A methionine in a glycine-rich loop is the landmark of this site on bacterial small ribosomal subunit protein uS8. The starting nanobody gathers framework and CDR3 side chains around it and reaches out to charged residues on nearby helices.

Target sequence: MVTDPIGDMLIQIKNAYLARKKTVILPHSKMKEYLAKILKAEGYLSDIHVNGEDPKHDLELHLVYNNSEPALTDLKRKSKPGLRVYVGAGSIPMVVGGMGVAILSTSKGIMTGREAKKLKIGGELLCEVW

Starting nanobody: QWQLVESGGGLVQAGGSLRLSCTASGFTISGLDVGWYRQTAGNEREWVAFINEDDEPYYADSVKGRFTISRDNAKNTVYLQMNSLKPEDTAVYYCATRALINGRRGAYWGQGTPVTVSS

This is the structural model for those sequences.
Amino acid sequence: MVTDPIGDMLIQIKNAYLARKKTVILPHSKMKEYLAKILKAEGYLSDIHVNGEDPKHDLELHLVYNNSEPALTDLKRKSKPGLRVYVGAGSIPMVVGGMGVAILSTSKGIMTGREAKKLKIGGELLCEVW
Amino acid sequence: QWQLVESGGGLVQAGGSLRLSCTASGFTISGLDVGWYRQTAGNEREWVAFINEDDEPYYADSVKGRFTISRDNAKNTVYLQMNSLKPEDTAVYYCATRALINGRRGAYWGQGTPVTVSS
């Protein structure tokens, strides 16, 4: 279960949206925080709070609803432990015809597929969100 | 006060043509990624065509060679030229963009324009 912390985070966000929850609280990590910041920047989260003190911190994520509809329709975990998925800059997928977002881990950090393409770099395709 | 408005839908015979327009107001569509999507009753919305910030077009396999997407920045409008229409193309057509509007990034959708292709 916890062998894929990013997959676990994504599943919890999806389930929280399905349950029409306002927030999700997860154990903090830098990787999760970076991913959450991208999700916020792309409109899938409204806010992010890091709570608690060392060594235990929680990551509190606030969900987005537009006219009572979730901002998130669905997501796919792509690269997983045991089956990594890497793409070049020219092979970055277009998610839901461009209205979704691909998120990559690159040599320059975690970023959207659009940003990675502009920088002409590829990386590990972490997930697709729409 | 942003808006995306689709127009140009209607009833057309198979083999005919229609030109759909997606006009933006309250923001500039130049340099944005814009897509066309279609939906039939009881089904998920299907991607049709996409024009990126560099005006590079992309098409779903089902419409390649028949549909052409283009942008006119002077009119703040994106077009979908639909040729050789088939009854299977019958749907409500939507345009959408992923943009930063009023400080909020997300997908912004038009209201849709119905297209009916009769045999």
């Amino acid at each position: 279960m916890v062998t894929d912390p990013i997959g676990d985070m994504l599943i919890q966000i999806k389930n929280a949206y399905l349950a029409r929850k306002k927030t999700v609280i997860l154990p903090h990590s830098k990787m999760k925080e970076y991913l959450a910041k991208i999700l916020k920047a792309e409109g899938y989260l409204s806010d992010i709070h890091v709570n608690g003190e060392d060594p235990k911190h929680d990551l509190e994520l606030h969900l987005v609803y537009n006219n009572s509809e979730p901002a998130l329709t669905d997501l796919k975990r792509k690269s997983k432990p045991g089956l990594r998925v890497y793409v070049g800059a020219g092979s970055i997928p277009m998610v839901v015809g461009g209205m979704g977002v691909a998120i990559l881990s690159t040599s320059k950090g975690i970023m959207t597929g659009r940003e990675a393409k502009k920088l002409k770099i590829g990386g590990e395709l972490l997930c697709e969100v729409w | 006060q942003w808006q995306l408005v689709e127009s140009g839908g209607g009833l057309v015979q198979a083999g005919g043509s229609l030109r759909l327009s997606c006009t933006a107001s309250g923001f500039t569509i130049s340099g944005l990624d814009v897509g066309w999507y279609r939906q039939t009753a009881g089904n998920e919305r299907e991607w049709v065509a996409f024009i990126n910030e560099d005006d590079e077009p992309y098409y779903a396999d089902s419409v390649k060679g028949r549909f052409t997407i283009s942008r006119d920045n002077a009119k703040n409008t994106v077009y979908l030229q639909m040729n050789s229409l088939k009854p299977e193309d019958t749907a409500v057509y939507y345009c959408a963009t992923r943009a930063l509007i009023n400080g909020r990034r997300g997908a912004y959708w038009g209201q849709g324009t119905p297209v009916t292709v009769s045999s």

Numbering runs sequentially along each chain and follows no antibody scheme. The methionine, target M99, lies against binder Y37, A96, R98, A107 and W109, while binder W47, F50 and Y58 cover target M94. Binder D33 and E53 form salt bridges with target R114, and binder R98 forms one with target E42.

All structures and binding effects here come from computation, with none measured in the lab. Each design is compared with the parent sequence, meaning the best design so far.

## Design 1: positions 58 and 98

Problem: What does Y58->R + R98->M do to the nanobody?

Solution: It brings a large predicted loss, and no reliable pose emerges. In the parent, CDR3's R98 pairs with target E42 and hydrogen-bonds to target Y44 and the backbone of E42 and M99. Methionine cannot supply that network, though removing the binder's Y58 ring from target M94 may also matter.

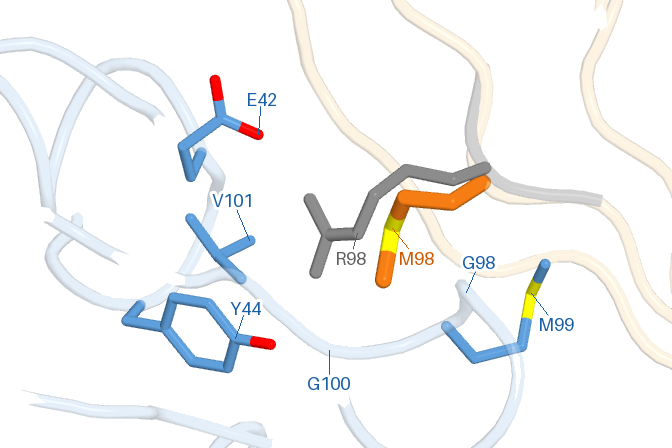
R98->M is laid onto the parent's pose, with the old side chain gray, the new one orange, and target residues including E42, Y44 and M99 blue. Each close-up shows one of several predicted models, with close polar atoms joined by dashes; the text follows the consensus of the predictions, so the two can differ.

## Design 2: positions 50 and 97

Problem: How does F50->E + T97->N fare?

Solution: The predicted effect is strongly negative, and the binder's placement is uncertain. CDR2's F50 rests on target M94, G97 and G98, where a glutamate would plausibly be buried without a charge partner. Binder T97 only grazes target M99, but its share of the loss is unknown.

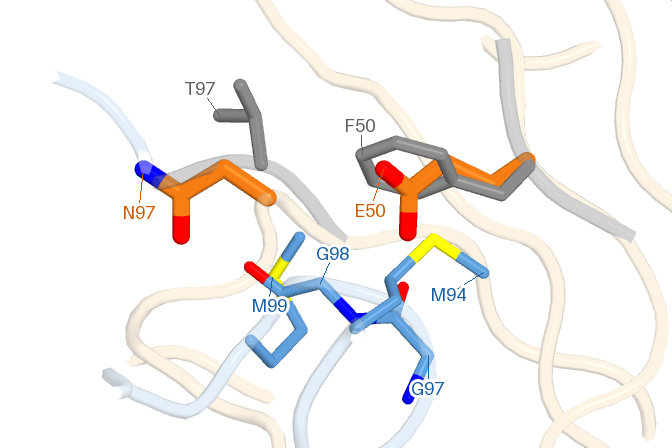
F50->E + T97->N is overlaid on the parent's pose beside target M94, G97, G98 and M99.

## Design 3: positions 56 and 107

Problem: What follows from E56->D + A107->P?

Solution: A large predicted loss follows, again without a dependable pose. Binder E56 has no lasting target contact in the parent, whereas A107 sits against target M99. Proline restricts the backbone and may distort CDR3 there.

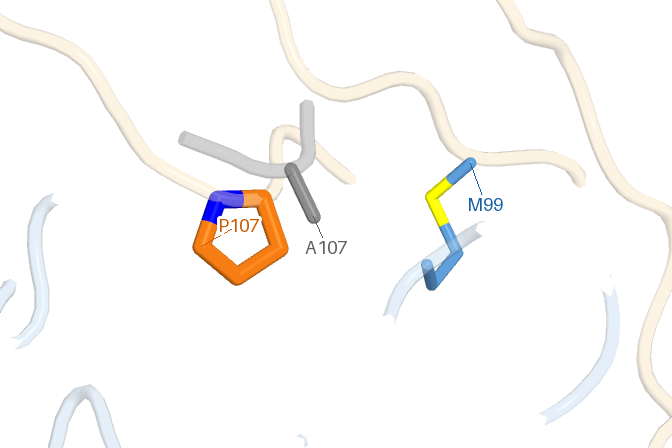
A107->P is shown with target M99.

## Design 4: positions 50 and 105

Problem: Does F50->L + R105->K help or hurt?

Solution: The predicted effect is positive, and this becomes the parent sequence. Binder K105 keeps the arginine's packing against target E42 and adds a salt bridge to it. Binder L50 only brushes the target loop that phenylalanine covered. The new charge pair may explain the gain, but neither substitution is tested alone.

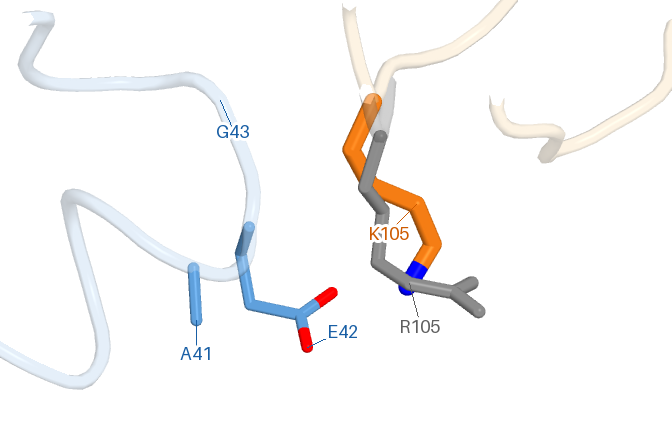
R105->K appears beside target A41, E42 and G43.

## Design 5: positions 57, 100 and 105

Problem: What happens with P57->I + L100->T + K105->R?

Solution: The result is a predicted gain, and all three substitutions carry forward. The restored R105 retains the salt bridge to target E42, despite lying near the like charge of target R114, so that bridge does not require lysine. Binder positions 57 and 100 make no stable target contact before or after. Binder Y58 gains a hydrogen bond to target K117, which suggests an indirect effect on loop shape.

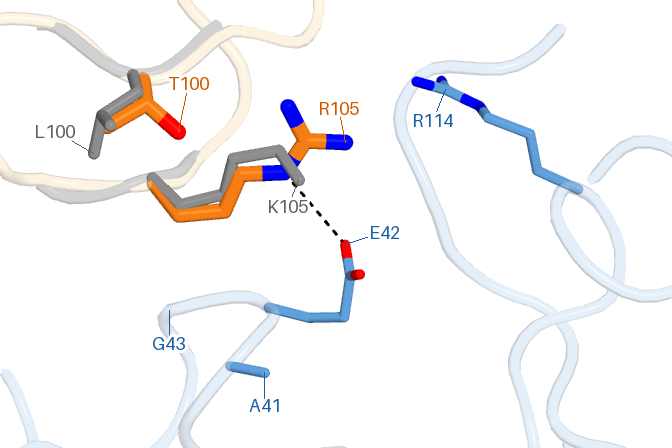
K105->R + L100->T is shown with target A41, E42, G43 and R114.

## Design 6: positions 33 and 106

Problem: Where does D33->T + G106->H lead?

Solution: It leads to a large predicted loss. Neutral threonine gives up CDR1's salt bridge to target R114, while binder H106 leans on target N66, where glycine only skimmed target E42. The pose shifts, and the bridges from binder E53 to target K118 and binder R98 to target E42 break too. New packing apparently cannot repay those charge pairs.

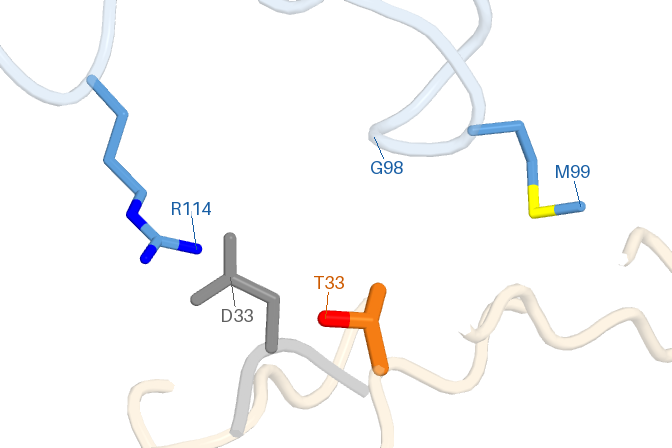
D33->T is drawn with target G98, M99 and R114.

## Design 7: positions 53 and 105

Problem: How do the aromatics of E53->W + R105->Y perform?

Solution: Their predicted effect is strongly negative. Binder E53 lies against target R114 and pairs with K118, but tryptophan finds no lasting partner. Binder Y105 still touches target E42 and makes a backbone hydrogen bond with G43, yet has no charge for a salt bridge. Both positions probably contribute more through charge than bulk.

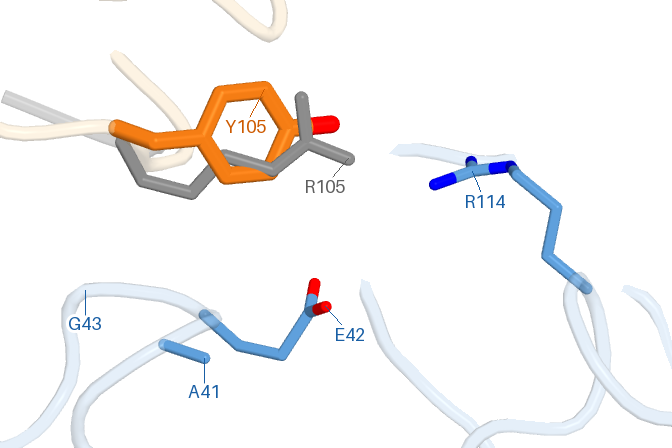
R105->Y is shown near target E42, G43 and R114.

## Design 8: positions 105 to 107

Problem: What comes of R105->Y + G106->N + A107->L in CDR3?

Solution: The design takes a large predicted loss. Binder N106 hydrogen-bonds to the target backbone at E42 and G43, and binder L107 reaches target W130 as well as M99. However, Y105 loses the bridge to target E42 and the pose moves, separating binder D33 from target R114 and binder W47 from target M94. The larger side chains at 106 and 107 may push the nanobody out of place.

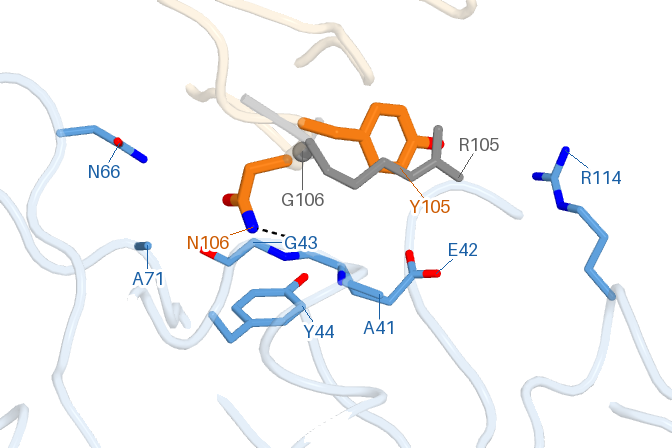
R105->Y + G106->N appears with target residues including E42, G43 and N66.

## Design 9: positions 98 and 105

Problem: How does R98->L + R105->K compare with the parent sequence?

Solution: It shows a large predicted loss and no trustworthy pose. Lysine at 105 is tolerated in design 4, so suspicion falls on binder L98, whose side chain can neither pair with target E42 nor donate hydrogen bonds.

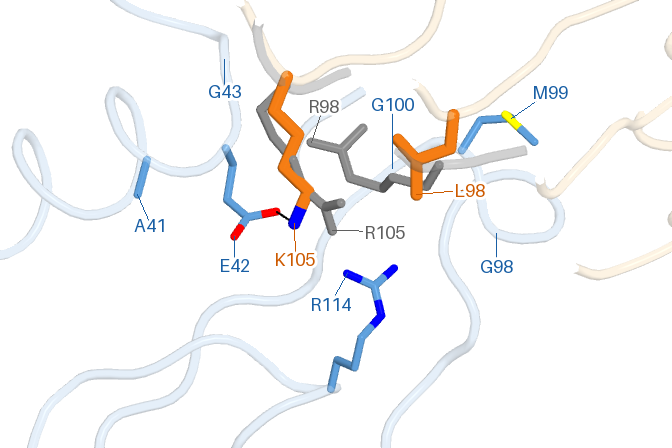
R98->L + R105->K is drawn near target E42, M99 and R114.

## Design 10: positions 33 and 105

Problem: What is the effect of D33->Q + R105->N?

Solution: The predicted effect is sharply negative. Both amides find target backbone, Q33 at target G98 and N105 at target A41, but the salt bridges to target R114 and E42 are gone. Neutral hydrogen bonds seem a poor exchange beside these charged helices.

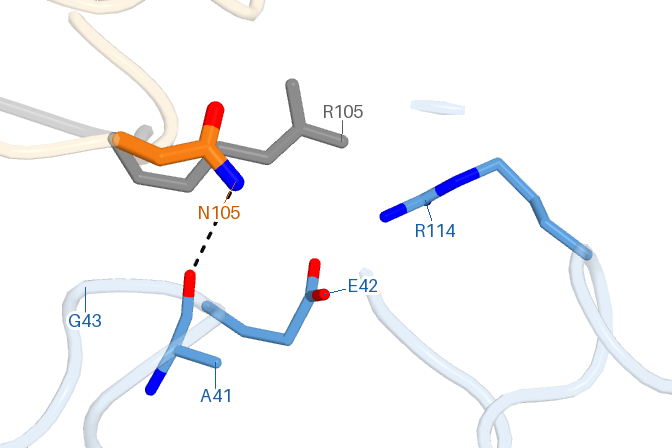
R105->N is shown with target A41, E42, G43 and R114.

## Design 11: positions 53 and 98

Problem: Which way does E53->Q + R98->M move the prediction?

Solution: It produces a large predicted loss. Binder M98 still lies against target M99 but lacks arginine's salt bridge and backbone hydrogen bonds. Binder Q53 merely grazes target K118, the glutamate's charge partner. Similar size without the charge appears insufficient.

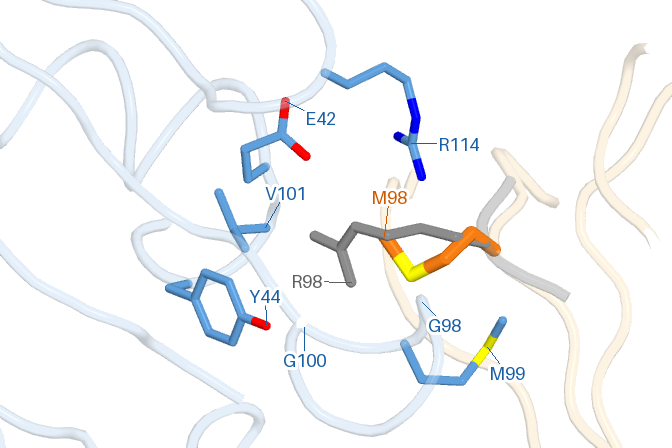
R98->M appears among target E42, Y44, M99 and V101.

## Design 12: positions 58, 97 and 98

Problem: What does Y58->N + T97->L + R98->Y deliver?

Solution: It gives a predicted loss, though a milder one than the other designs that replace R98. Binder Y98 hydrogen-bonds to target E42 and contacts M99, V101 and R114, perhaps doing part of arginine's job. The shorter N58 drops the hydrogen bond to target K117, and binder position 97 stays marginal to the interface.

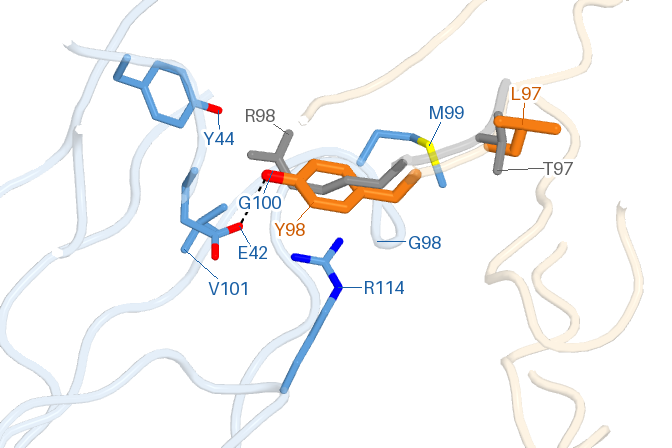
R98->Y + T97->L is shown with target residues including E42, M99, V101 and R114.

## Design 13: positions 50 and 52

Problem: How does L50->T + N52->D in CDR2 turn out?

Solution: It yields a predicted gain and becomes the parent sequence. Where leucine made only glancing contact, binder T50 fits against target M94 and G97 and hydrogen-bonds to the G97 backbone, which glycine leaves accessible. Binder D52 bridges to target R114 and K117, where asparagine had no steady partner. Both plausibly help, though their shares cannot be separated.

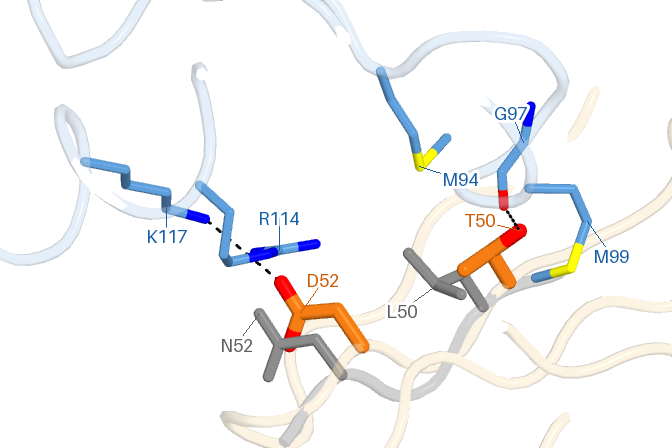
L50->T + N52->D is drawn with target M94, G97, M99, R114 and K117.

## Design 14: positions 33, 98 and 105

Problem: What results from D33->Y + R98->Y + R105->L?

Solution: The predicted loss is large, with no credible pose to inspect. In the parent, binder D33 pairs with target R114 and both arginines pair with target E42. Removing all three charges is the likely cause.

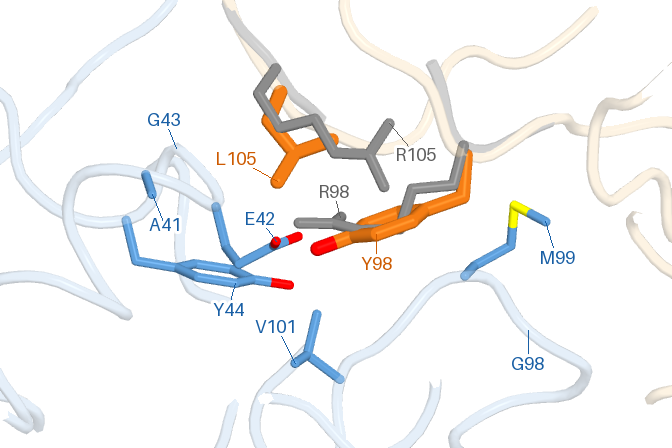
R98->Y + R105->L is laid onto the parent's pose near target E42, Y44 and M99.

## Design 15: positions 53 and 105

Problem: How does this parent respond to E53->Q + R105->Y?

Solution: The predicted effect is strongly negative. Binder Q53 loses the bridges to target R114 and K118, and Y105 trades the bridge to target E42 for a backbone hydrogen bond with target G43. Binder D52 also loses its bridge to target K117. The echo of design 7 suggests that lost charge matters even without tryptophan's bulk.

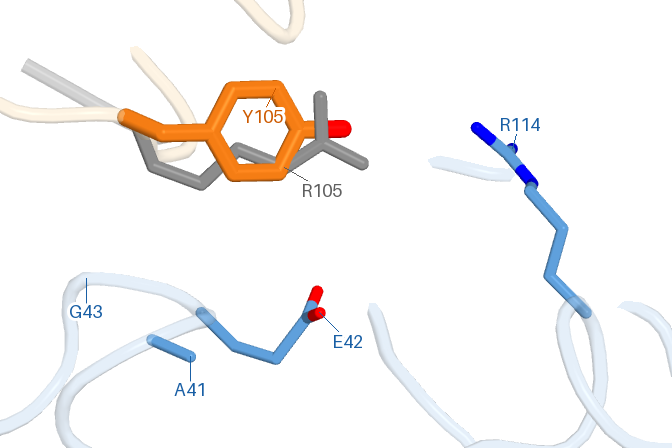
R105->Y appears beside target A41, E42, G43 and R114.

## What the target wants

Design 13 is the best overall, a large predicted gain over the start, from which it differs by F50->T + N52->D + P57->I + L100->T. Its interface is modelled with confidence.

Final nanobody: QWQLVESGGGLVQAGGSLRLSCTASGFTISGLDVGWYRQTAGNEREWVATIDEDDEIYYADSVKGRFTISRDNAKNTVYLQMNSLKPEDTAVYYCATRATINGRRGAYWGQGTPVTVSS

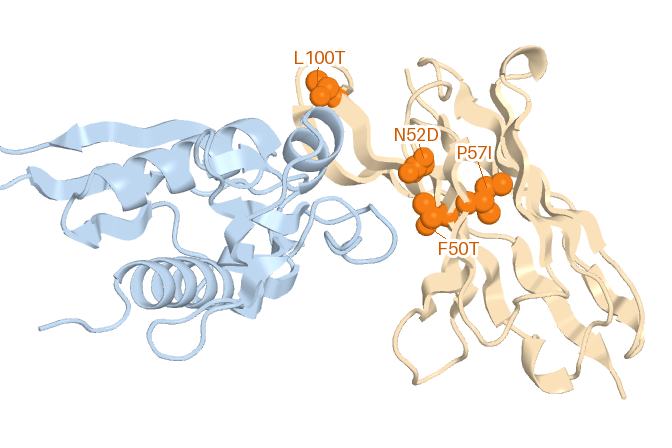
The final complex shows the target in pale blue and the binder in pale orange, with side chains that differ from the start as orange spheres.

The predictions favor a nonpolar center flanked by matched charges. Binder Y37, A96, A107 and W109 surround target M99, while binder W47 and Y58 cover target M94. At binder position 50, a small threonine suits the target's glycine-rich loop by both packing and hydrogen-bonding.

Facing target R114, K117 and K118, the favored binder carries acids: D33, D52, E53 and E56. Facing target E42, it carries arginine at 98, which also bonds to the target backbone, and arginine or lysine at 105.

Because substitutions always come in groups here, rules for single positions remain inferences. Still, the predictions argue against neutralizing binder positions 33, 53, 98 or 105, placing an acid at 50, enlarging G106, or replacing A107 with proline or leucine.